# A nanobody against the leucine-responsive regulatory protein

The surface that the nanobody covered on its target, the leucine-responsive regulatory protein of Alphaproteobacteria, consisted mainly of a helix, a strand and the loop joining them. Nonpolar side chains lay between helix and strand, bordered by aspartates on the helix and an arginine on the strand. Every structure and every effect on binding described here was predicted by computation rather than measured.

Target sequence: MLDEFDIRILRAIQRSGDLTQAQLAEKVHLSASQCARRLERLRRDGYIGRTVTLLDREKLGLAVLAHLLISLREHQREQNEAFRKFVMDAPEVLECHMQSGDIDLLLKVAVRDLDALADFIDRLIGVTGGLAALRSSIVLRSIKTSNELAVD

Starting nanobody: EVQLQASGGGLVQAGGSLRLSCAASGSGFSVLSWAWYRQSPGKERELVAKSKGEKTTYADSVKGRFTISNDAAKNTVDLQMNSLKPEDTAVYYCNALLFRVNAFTLEFELVWGQGTQVTVSS

Computed backbone of the complex, before any changes:
Amino acid sequence: MLDEFDIRILRAIQRSGDLTQAQLAEKVHLSASQCARRLERLRRDGYIGRTVTLLDREKLGLAVLAHLLISLREHQREQNEAFRKFVMDAPEVLECHMQSGDIDLLLKVAVRDLDALADFIDRLIGVTGGLAALRSSIVLRSIKTSNELAVD
Amino acid sequence: EVQLQASGGGLVQAGGSLRLSCAASGSGFSVLSWAWYRQSPGKERELVAKSKGEKTTYADSVKGRFTISNDAAKNTVDLQMNSLKPEDTAVYYCNALLFRVNAFTLEFELVWGQGTQVTVSS
């Protein structure tokens, strides 16, 4: 059960993952010992997941960000282990979602350029023995990207 | 809207030859790659040949016997199948990976042609 101070902690660590415990405690108006105990409990209870560092995609030369909209053939909906393994192993794939509606899967991929995107698509088609349909949409401009969840 | 029209299948004796053709109709796109797949009853669809730019790729079972070629001006791909064996009997499908540019979008799209039956008798 989250109280007001737990919520303050969760909000703060989402915004600045590099805060020391002392800095966090000051920011949320707790003693260092209270903050440490709450952090331990929040981690144990599964509210706080793994910590990662976000990198700048464009400075790393990954200039193309794209979404792939994929429809599977009928038998692939039952048996798609090759697809799942390819996606799990592919560093180009940032996200893969099975979704409702006319499209079965949505992938988010980051690559160096359009040739690399075409090459990735060719490999994906090859691993699956062909898809029912695939379309890509290239991101022209990212207006908002956030990992921050609303916590109340 | 892009459609692929496949043709050229039929019945042939072992050792014979067939030429399959696939044409893309429509406008506002270019074809980045062509592929031929085949599927026998009760088996999974498998890649036969792929053409992308100057590169071609063939399944081991057809190397030396089949040749894929394309004509960018006509938006067609052909599969020349020589020294046919009964094991080559299947429904053959072409596909194409298209590239479109319109307004503010850049798109890759996969499209398939209808199947054409190839039957190789002993």

Residues are numbered sequentially along each chain, not by an antibody scheme, and CDR1, CDR2 and CDR3 are the nanobody's variable loops. Each step made one change to the parent, meaning the best design up to that point.

## CDR3 between helix and strand

Step 1 was L110N. The binder's Leu110, in CDR3, rested against the target's Ile125, Leu131 and Leu134 and shared a backbone hydrogen bond with Leu134. Predicted affinity following L110N turned out far lower. The variant could not be placed on the target with confidence, so its contacts were unknown. A polar amide was probably a poor substitute for leucine among these aliphatic side chains.

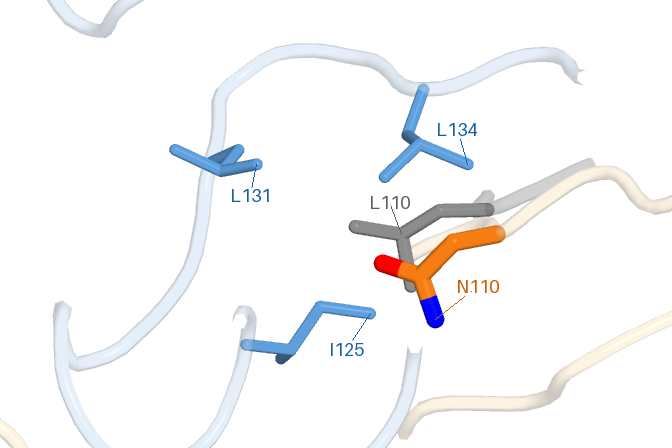
L110N beside the target's Ile125, Leu131 and Leu134, with the old side chain in gray, the new one in orange and target residues in blue. The close-ups each come from a single predicted structure, whose polar contacts are dashed; the text counts only contacts that most of the models share.

## CDR1 beside the helix

Step 2, S33T, added a methyl group to the binder's Ser33, a CDR1 residue that only grazed the target's Asp122. What S33T produced was essentially unaltered binding in the prediction, and the parent was kept. Thr33 lay against Asp122 and hydrogen-bonded to it. Such a bond may have gained little over those that both groups could already make with water.

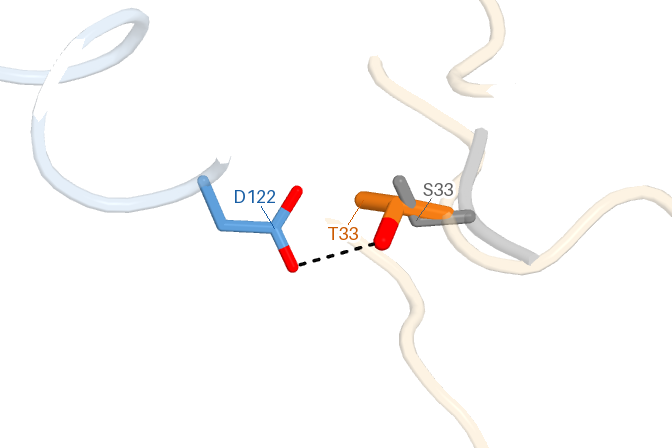
S33T with the target's Asp122.

Step 3, S33E, replaced the same serine, at the fringe of the target's Asp122, with an acid. With S33E, the computed affinity for the target stayed about where it was, and serine was retained. Glu33 touched Asp122, bringing two negative charges close together. The lack of a clear penalty suggested a tolerant position, perhaps because water screened the charges.

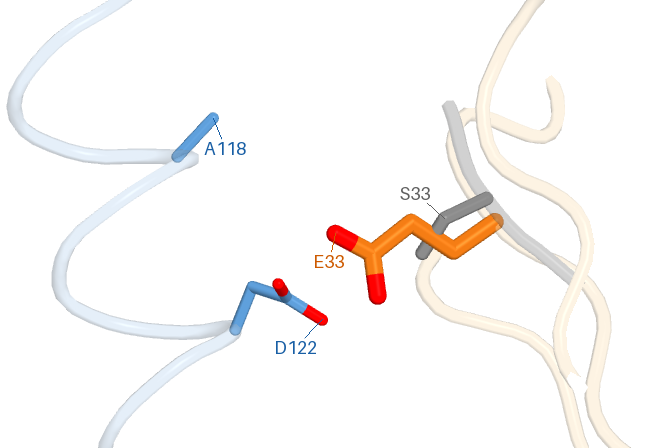
S33E with the target's Ala118 and Asp122.

## CDR3 along the strand and helix

Step 4 was F108R. The binder's Phe108 nestled among the target's Leu114, Leu117, Ala118, Ile121 and Ser136, and its backbone was hydrogen-bonded to Ser136. By the model's reckoning, the F108R variant was a far weaker binder than the parent. No reliable bound arrangement emerged. The likely cause was the cost of putting a charged group into a largely nonpolar site, together with the loss of the ring that had filled it.

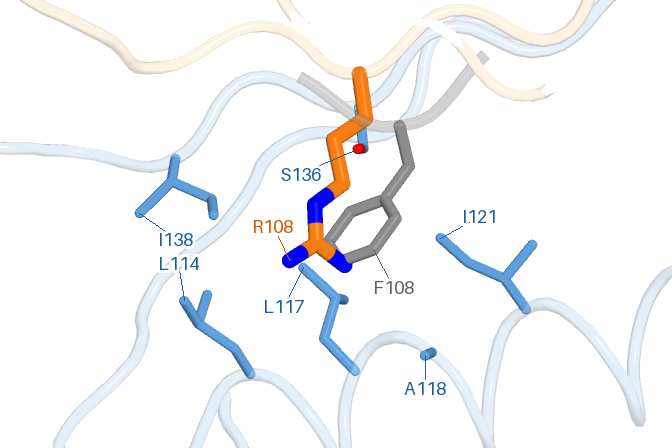
F108R among the target's Leu114, Leu117, Ala118, Ile121, Ser136 and Ile138.

Step 5, E109L, concerned the binder's Glu109, which made only glancing contact with Leu134 and Arg135 on the target's strand. Predicted affinity following E109L turned out higher, and the variant became the parent. Leu109 leaned against Arg135, and the binder's Glu107 now did so too. Arginine has a hydrocarbon stalk beneath its charged tip, and leucine probably made use of that surface, whereas the glutamate had hardly engaged the arginine despite its opposite charge.

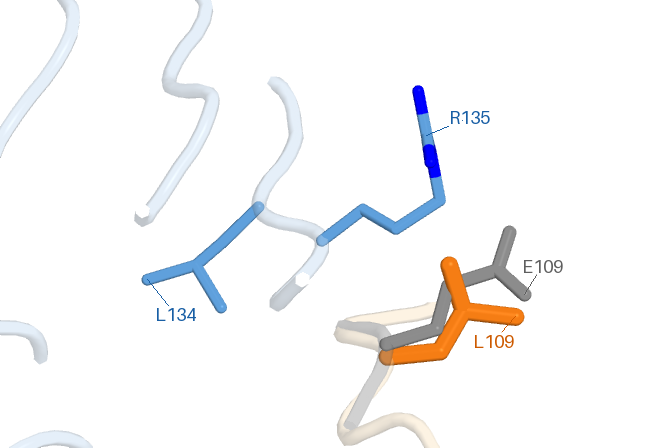
E109L with the target's Leu134 and Arg135.

Step 6 was L97M, at the base of CDR3, where the binder's Leu97 met Ile121 on the target's helix. What L97M produced was much weaker predicted binding. Met97 still reached Ile121, but two contacts made by the nanobody's framework disappeared: Tyr37 with the target's Gly129, and Arg45 with the target's Arg73. The longer side chain may have shifted the way the nanobody sat, so that even a conservative change had effects at a distance.

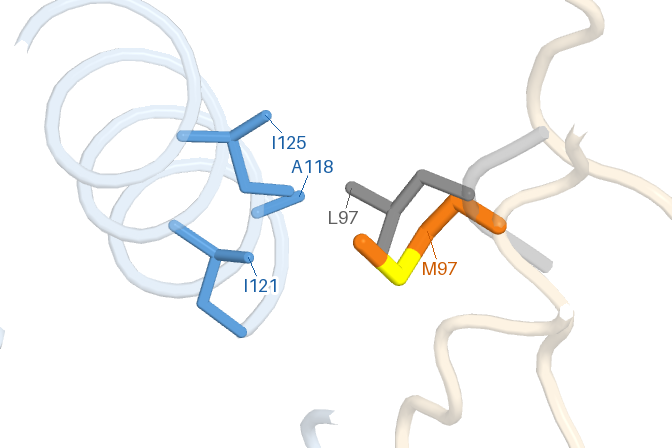
L97M with the target's Ala118, Ile121 and Ile125.

Step 7, L109Y, put an aromatic ring in place of the binder's Leu109, which lay along the target's Arg135. With L109Y, the modelled affinity for the target fell, and leucine stayed. Tyr109 also lay along Arg135, so the contacts did not explain the difference.

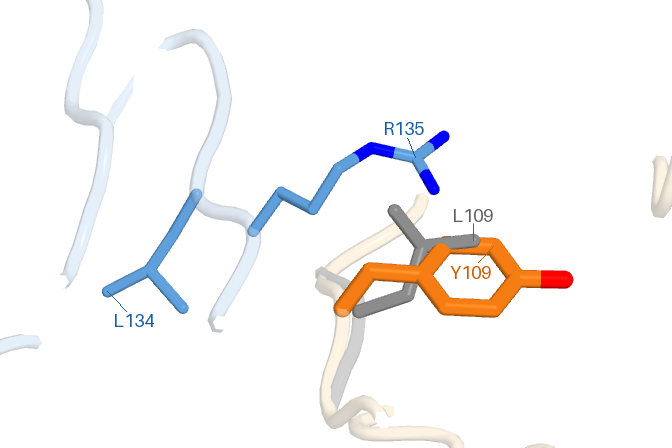
L109Y with the target's Leu134 and Arg135.

Step 8, E107K, reversed the charge of the binder's Glu107, which touched the target's Arg135 and had formed a salt bridge with it in the starting design. By the model's reckoning, the E107K variant bound far more weakly than the parent. Lys107 had no contact with Arg135 and merely brushed the target's Ser136. Repulsion between the two positive side chains was the likely reason.

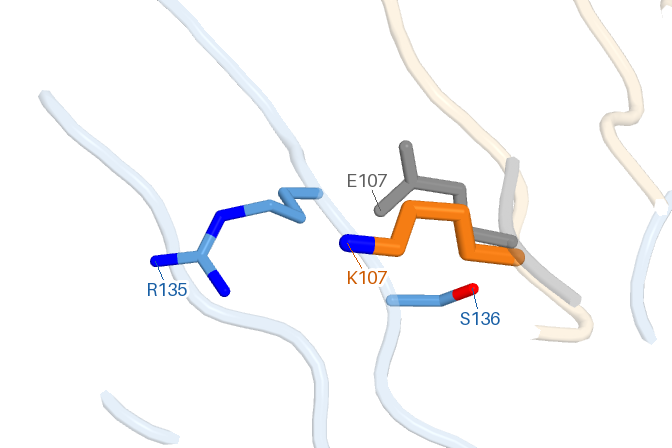
E107K with the target's Arg135 and Ser136.

Step 9 was L109H, again replacing the binder's leucine that rested on the target's Arg135. Computed affinity following L109H turned out lower. His109 gave up that contact and only skimmed the target's Leu134. The polar ring seemed less able than leucine to cover the arginine's stalk.

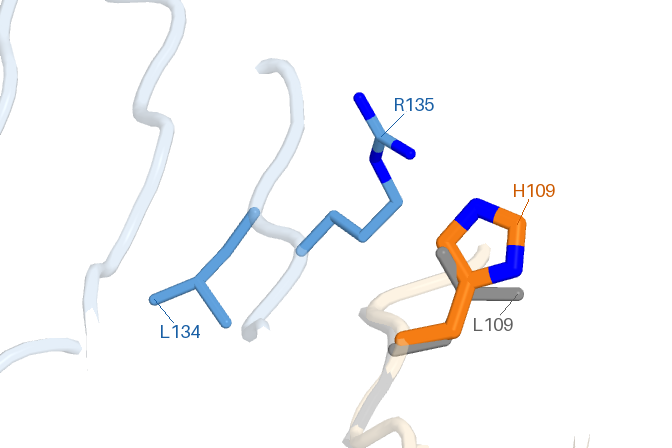
L109H with the target's Leu134 and Arg135.

## CDR1 and CDR2 at the helix's acidic edge

Step 10 was L32N, in CDR1, where the binder's Leu32 scarcely reached the target's Ala118. What L32N produced was tighter predicted binding, and the change was carried forward alongside E109L. Asn32 formed a hydrogen bond to the target's Asp122, and the binder's neighbouring Ser33 gained one as well. The benefit plausibly came from trading a little-used nonpolar side chain for a hydrogen-bond donor within reach of a carboxylate. The same substitution had fared very differently at position 110, where the surroundings were nonpolar.

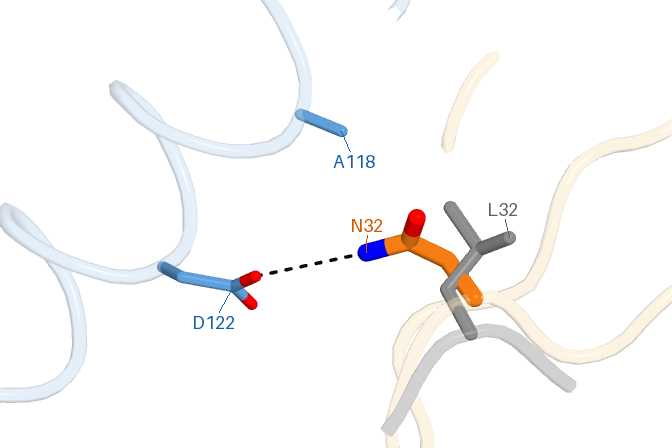
L32N with the target's Ala118 and Asp122.

Step 11, K50H, altered the binder's Lys50 in CDR2, which lay against the target's Asp122 without forming a salt bridge. With K50H, the predicted affinity for the target rose, and this variant became the parent. His50 kept the contact and added a hydrogen bond to Asp122, while the binder's Lys52 exchanged a salt bridge with Asp122 for one with the target's Asp115. The rigid ring may have presented a donor to the carboxylate more precisely than the flexible lysine could.

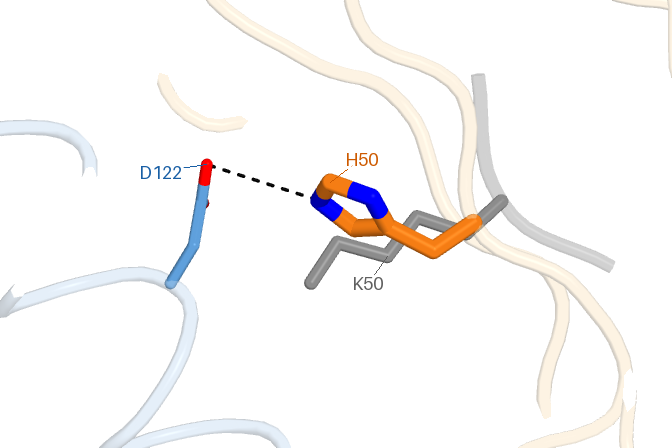
K50H with the target's Asp122.

## CDR3 across the middle of the site

Step 12, E107D, shortened the binder's Glu107, which in this parent both touched the target's Arg135 and formed a salt bridge with it. By the model's reckoning, the E107D variant was about as good a binder as the parent, and it was not adopted. Asp107 contacted the target's Arg135 and Ser136 without the salt bridge, and the binder's Phe108 settled against Ser136. Taken with E107K, this suggested that a negative charge near the arginine mattered more than the exact pairing.

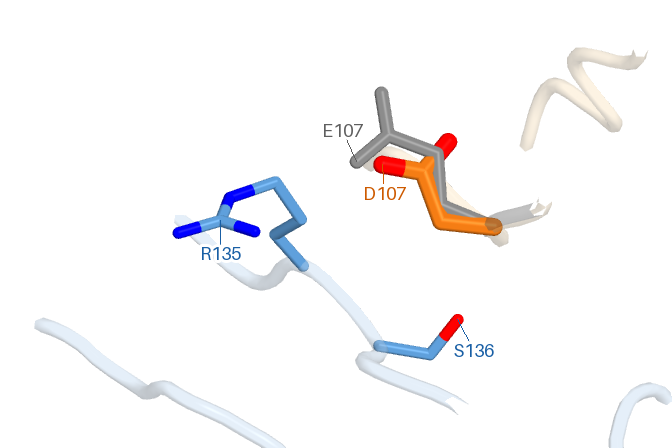
E107D with the target's Arg135 and Ser136.

Step 13, L97V, trimmed the binder's Leu97, by now in contact with the target's Ala118 and Ile121. Predicted affinity following L97V turned out roughly unchanged, and leucine was kept. Val97 retained only the Ile121 contact. Elsewhere, the binder's Glu44 met the target's His75, and the binder's Lys52 moved a salt bridge from Asp115 back to Asp122. The position apparently accommodated a smaller branched side chain more easily than the longer methionine.

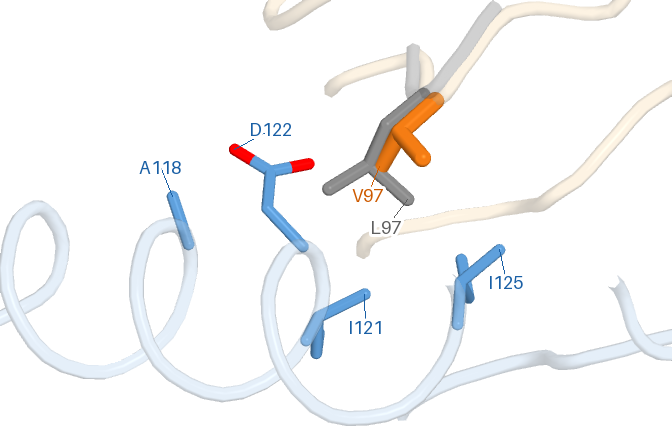
L97V with the target's Ala118, Ile121, Asp122 and Ile125.

Step 14, F108Y, added a hydroxyl to the binder's Phe108, whose ring sat among the target's Leu114, Leu117, Ala118 and Ile121. What F108Y produced was much the same modelled binding, so the parent stood. Tyr108 preserved the contacts with Leu117, Ala118 and Ile121 and the backbone bonds to the target's Ser136, while a hydrogen bond to the backbone of Leu114 replaced the nonpolar contact there. The ring probably did the same job in both designs, and the hydroxyl found a partner that offset its burial.

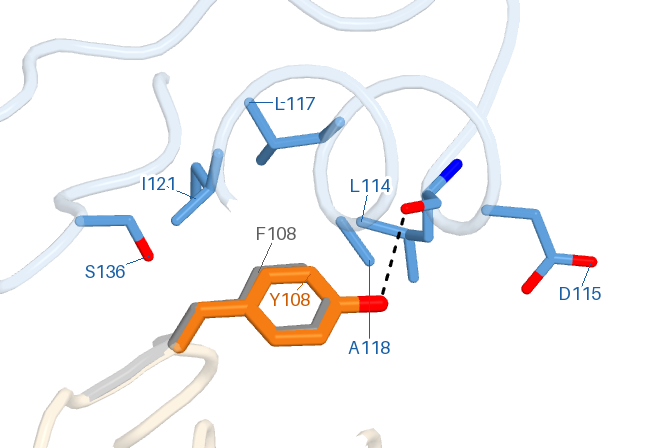
F108Y among the target's Leu114, Asp115, Leu117, Ala118, Ile121 and Ser136.

## From the helix across to the strand

Step 15 was H50N. The binder's His50 touched the target's Asp122 and was hydrogen-bonded to it. With H50N, the computed affinity for the target fell. Asn50 made no lasting contact with the target, and the binder's Lys52 again traded Asp115 for Asp122. That trade had also occurred in step 13 with no net cost, so the likelier explanation was that asparagine was too short to reach Asp122 from this position.

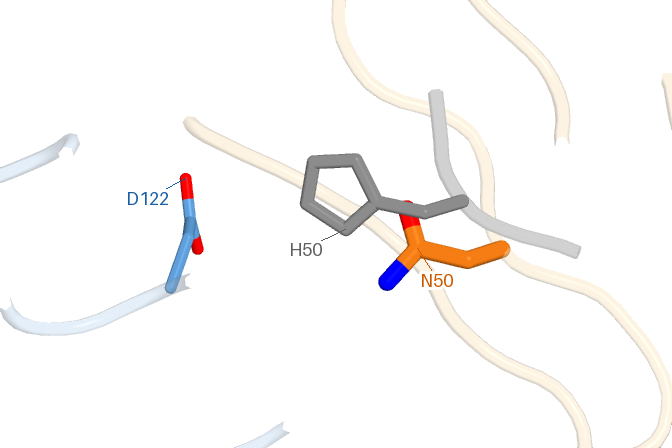
H50N with the target's Asp122.

Step 16, L110D, placed an acid where the binder's Leu110 lay among the target's Ile125, Leu131, Ala133 and Leu134. By the model's reckoning, the L110D variant was a far weaker binder than the parent. Asp110 kept only the Ile125 contact and the backbone bond to Leu134. The binder's Tyr37 shifted from the target's Gly130 to Gly126, its Arg45 moved from the target's Arg73 to Gly129, and its Asn32 lost the bond to Asp122. As with asparagine, a polar group appeared ill suited to this nonpolar patch, and the disturbance seemed to spread across the interface.

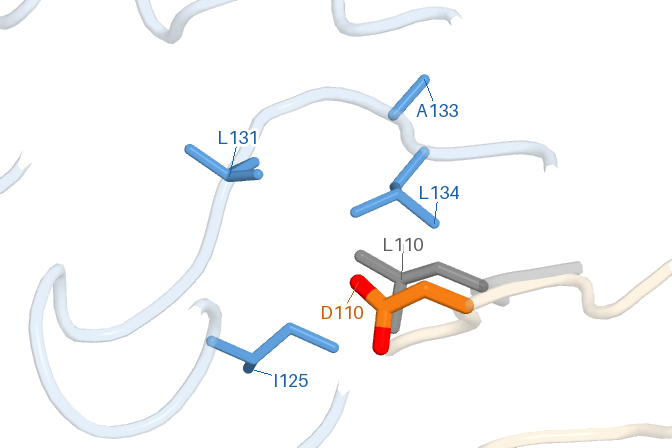
L110D with the target's Ile125, Leu131, Ala133 and Leu134.

Step 17 repeated L109Y on a parent that now carried Asn32 and His50, with the binder's Leu109 still against the target's Arg135. Predicted affinity following L109Y turned out about unchanged, and leucine remained. Tyr109 contacted Arg135, while the binder's Glu107 no longer lay closely against that arginine. The contacts did not show why a change that had been unfavorable in step 7 was neutral here, but in neither parent did tyrosine improve on leucine.

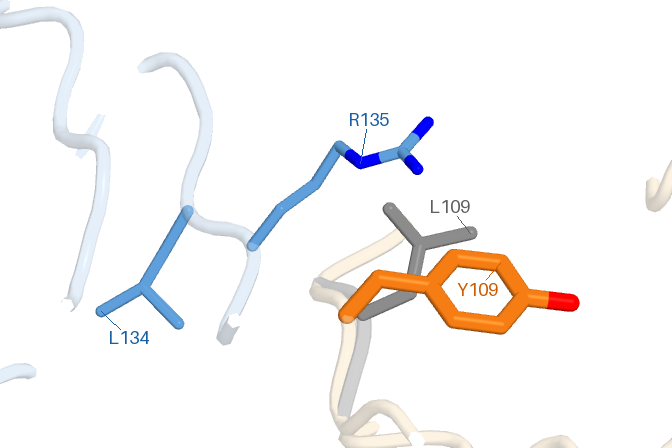
L109Y with the target's Leu134 and Arg135.

## The interface as a whole

The best design combined E109L, L32N and K50H. It was predicted to bind far better than the starting nanobody, although its interface was modelled with only moderate confidence.

Final nanobody: EVQLQASGGGLVQAGGSLRLSCAASGSGFSVNSWAWYRQSPGKERELVAHSKGEKTTYADSVKGRFTISNDAAKNTVDLQMNSLKPEDTAVYYCNALLFRVNAFTLEFLLVWGQGTQVTVSS

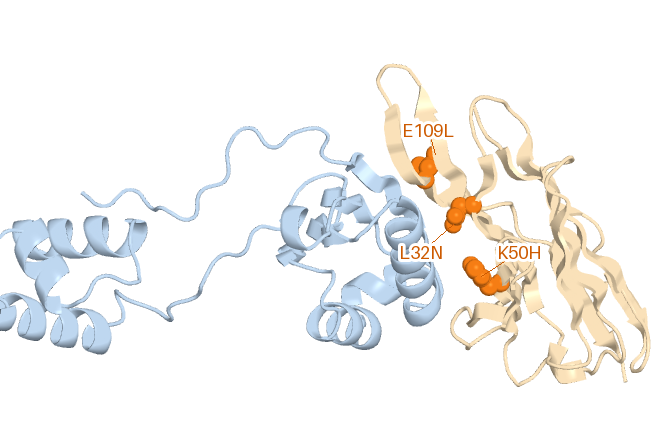
The whole final complex, with the target in pale blue, the binder in pale orange and the side chains changed by L32N, K50H and E109L as orange spheres.

The predictions favored a CDR3 that paired its backbone with the target's strand at Leu134 and Ser136 and covered the nonpolar surface between strand and helix. Binder position 108 called for an aromatic ring, either phenylalanine or tyrosine, position 110 for a nonpolar side chain such as leucine, and position 97 for leucine or valine. The target's Arg135 was best served by an acid at binder position 107 and a leucine at 109, where histidine did worse and tyrosine was at best equal.

Along the helix, the predictions favored hydrogen-bond donors able to reach the target's Asp122, namely asparagine at binder position 32 and histidine at 50. Asparagine at 50 lost that contact, whereas position 33 accepted serine, threonine and glutamate about equally in the starting design. The changes most to be avoided, judging by the predicted losses, were a polar or charged side chain at 110, arginine in place of the ring at 108, a positive charge at 107 and the longer methionine at 97.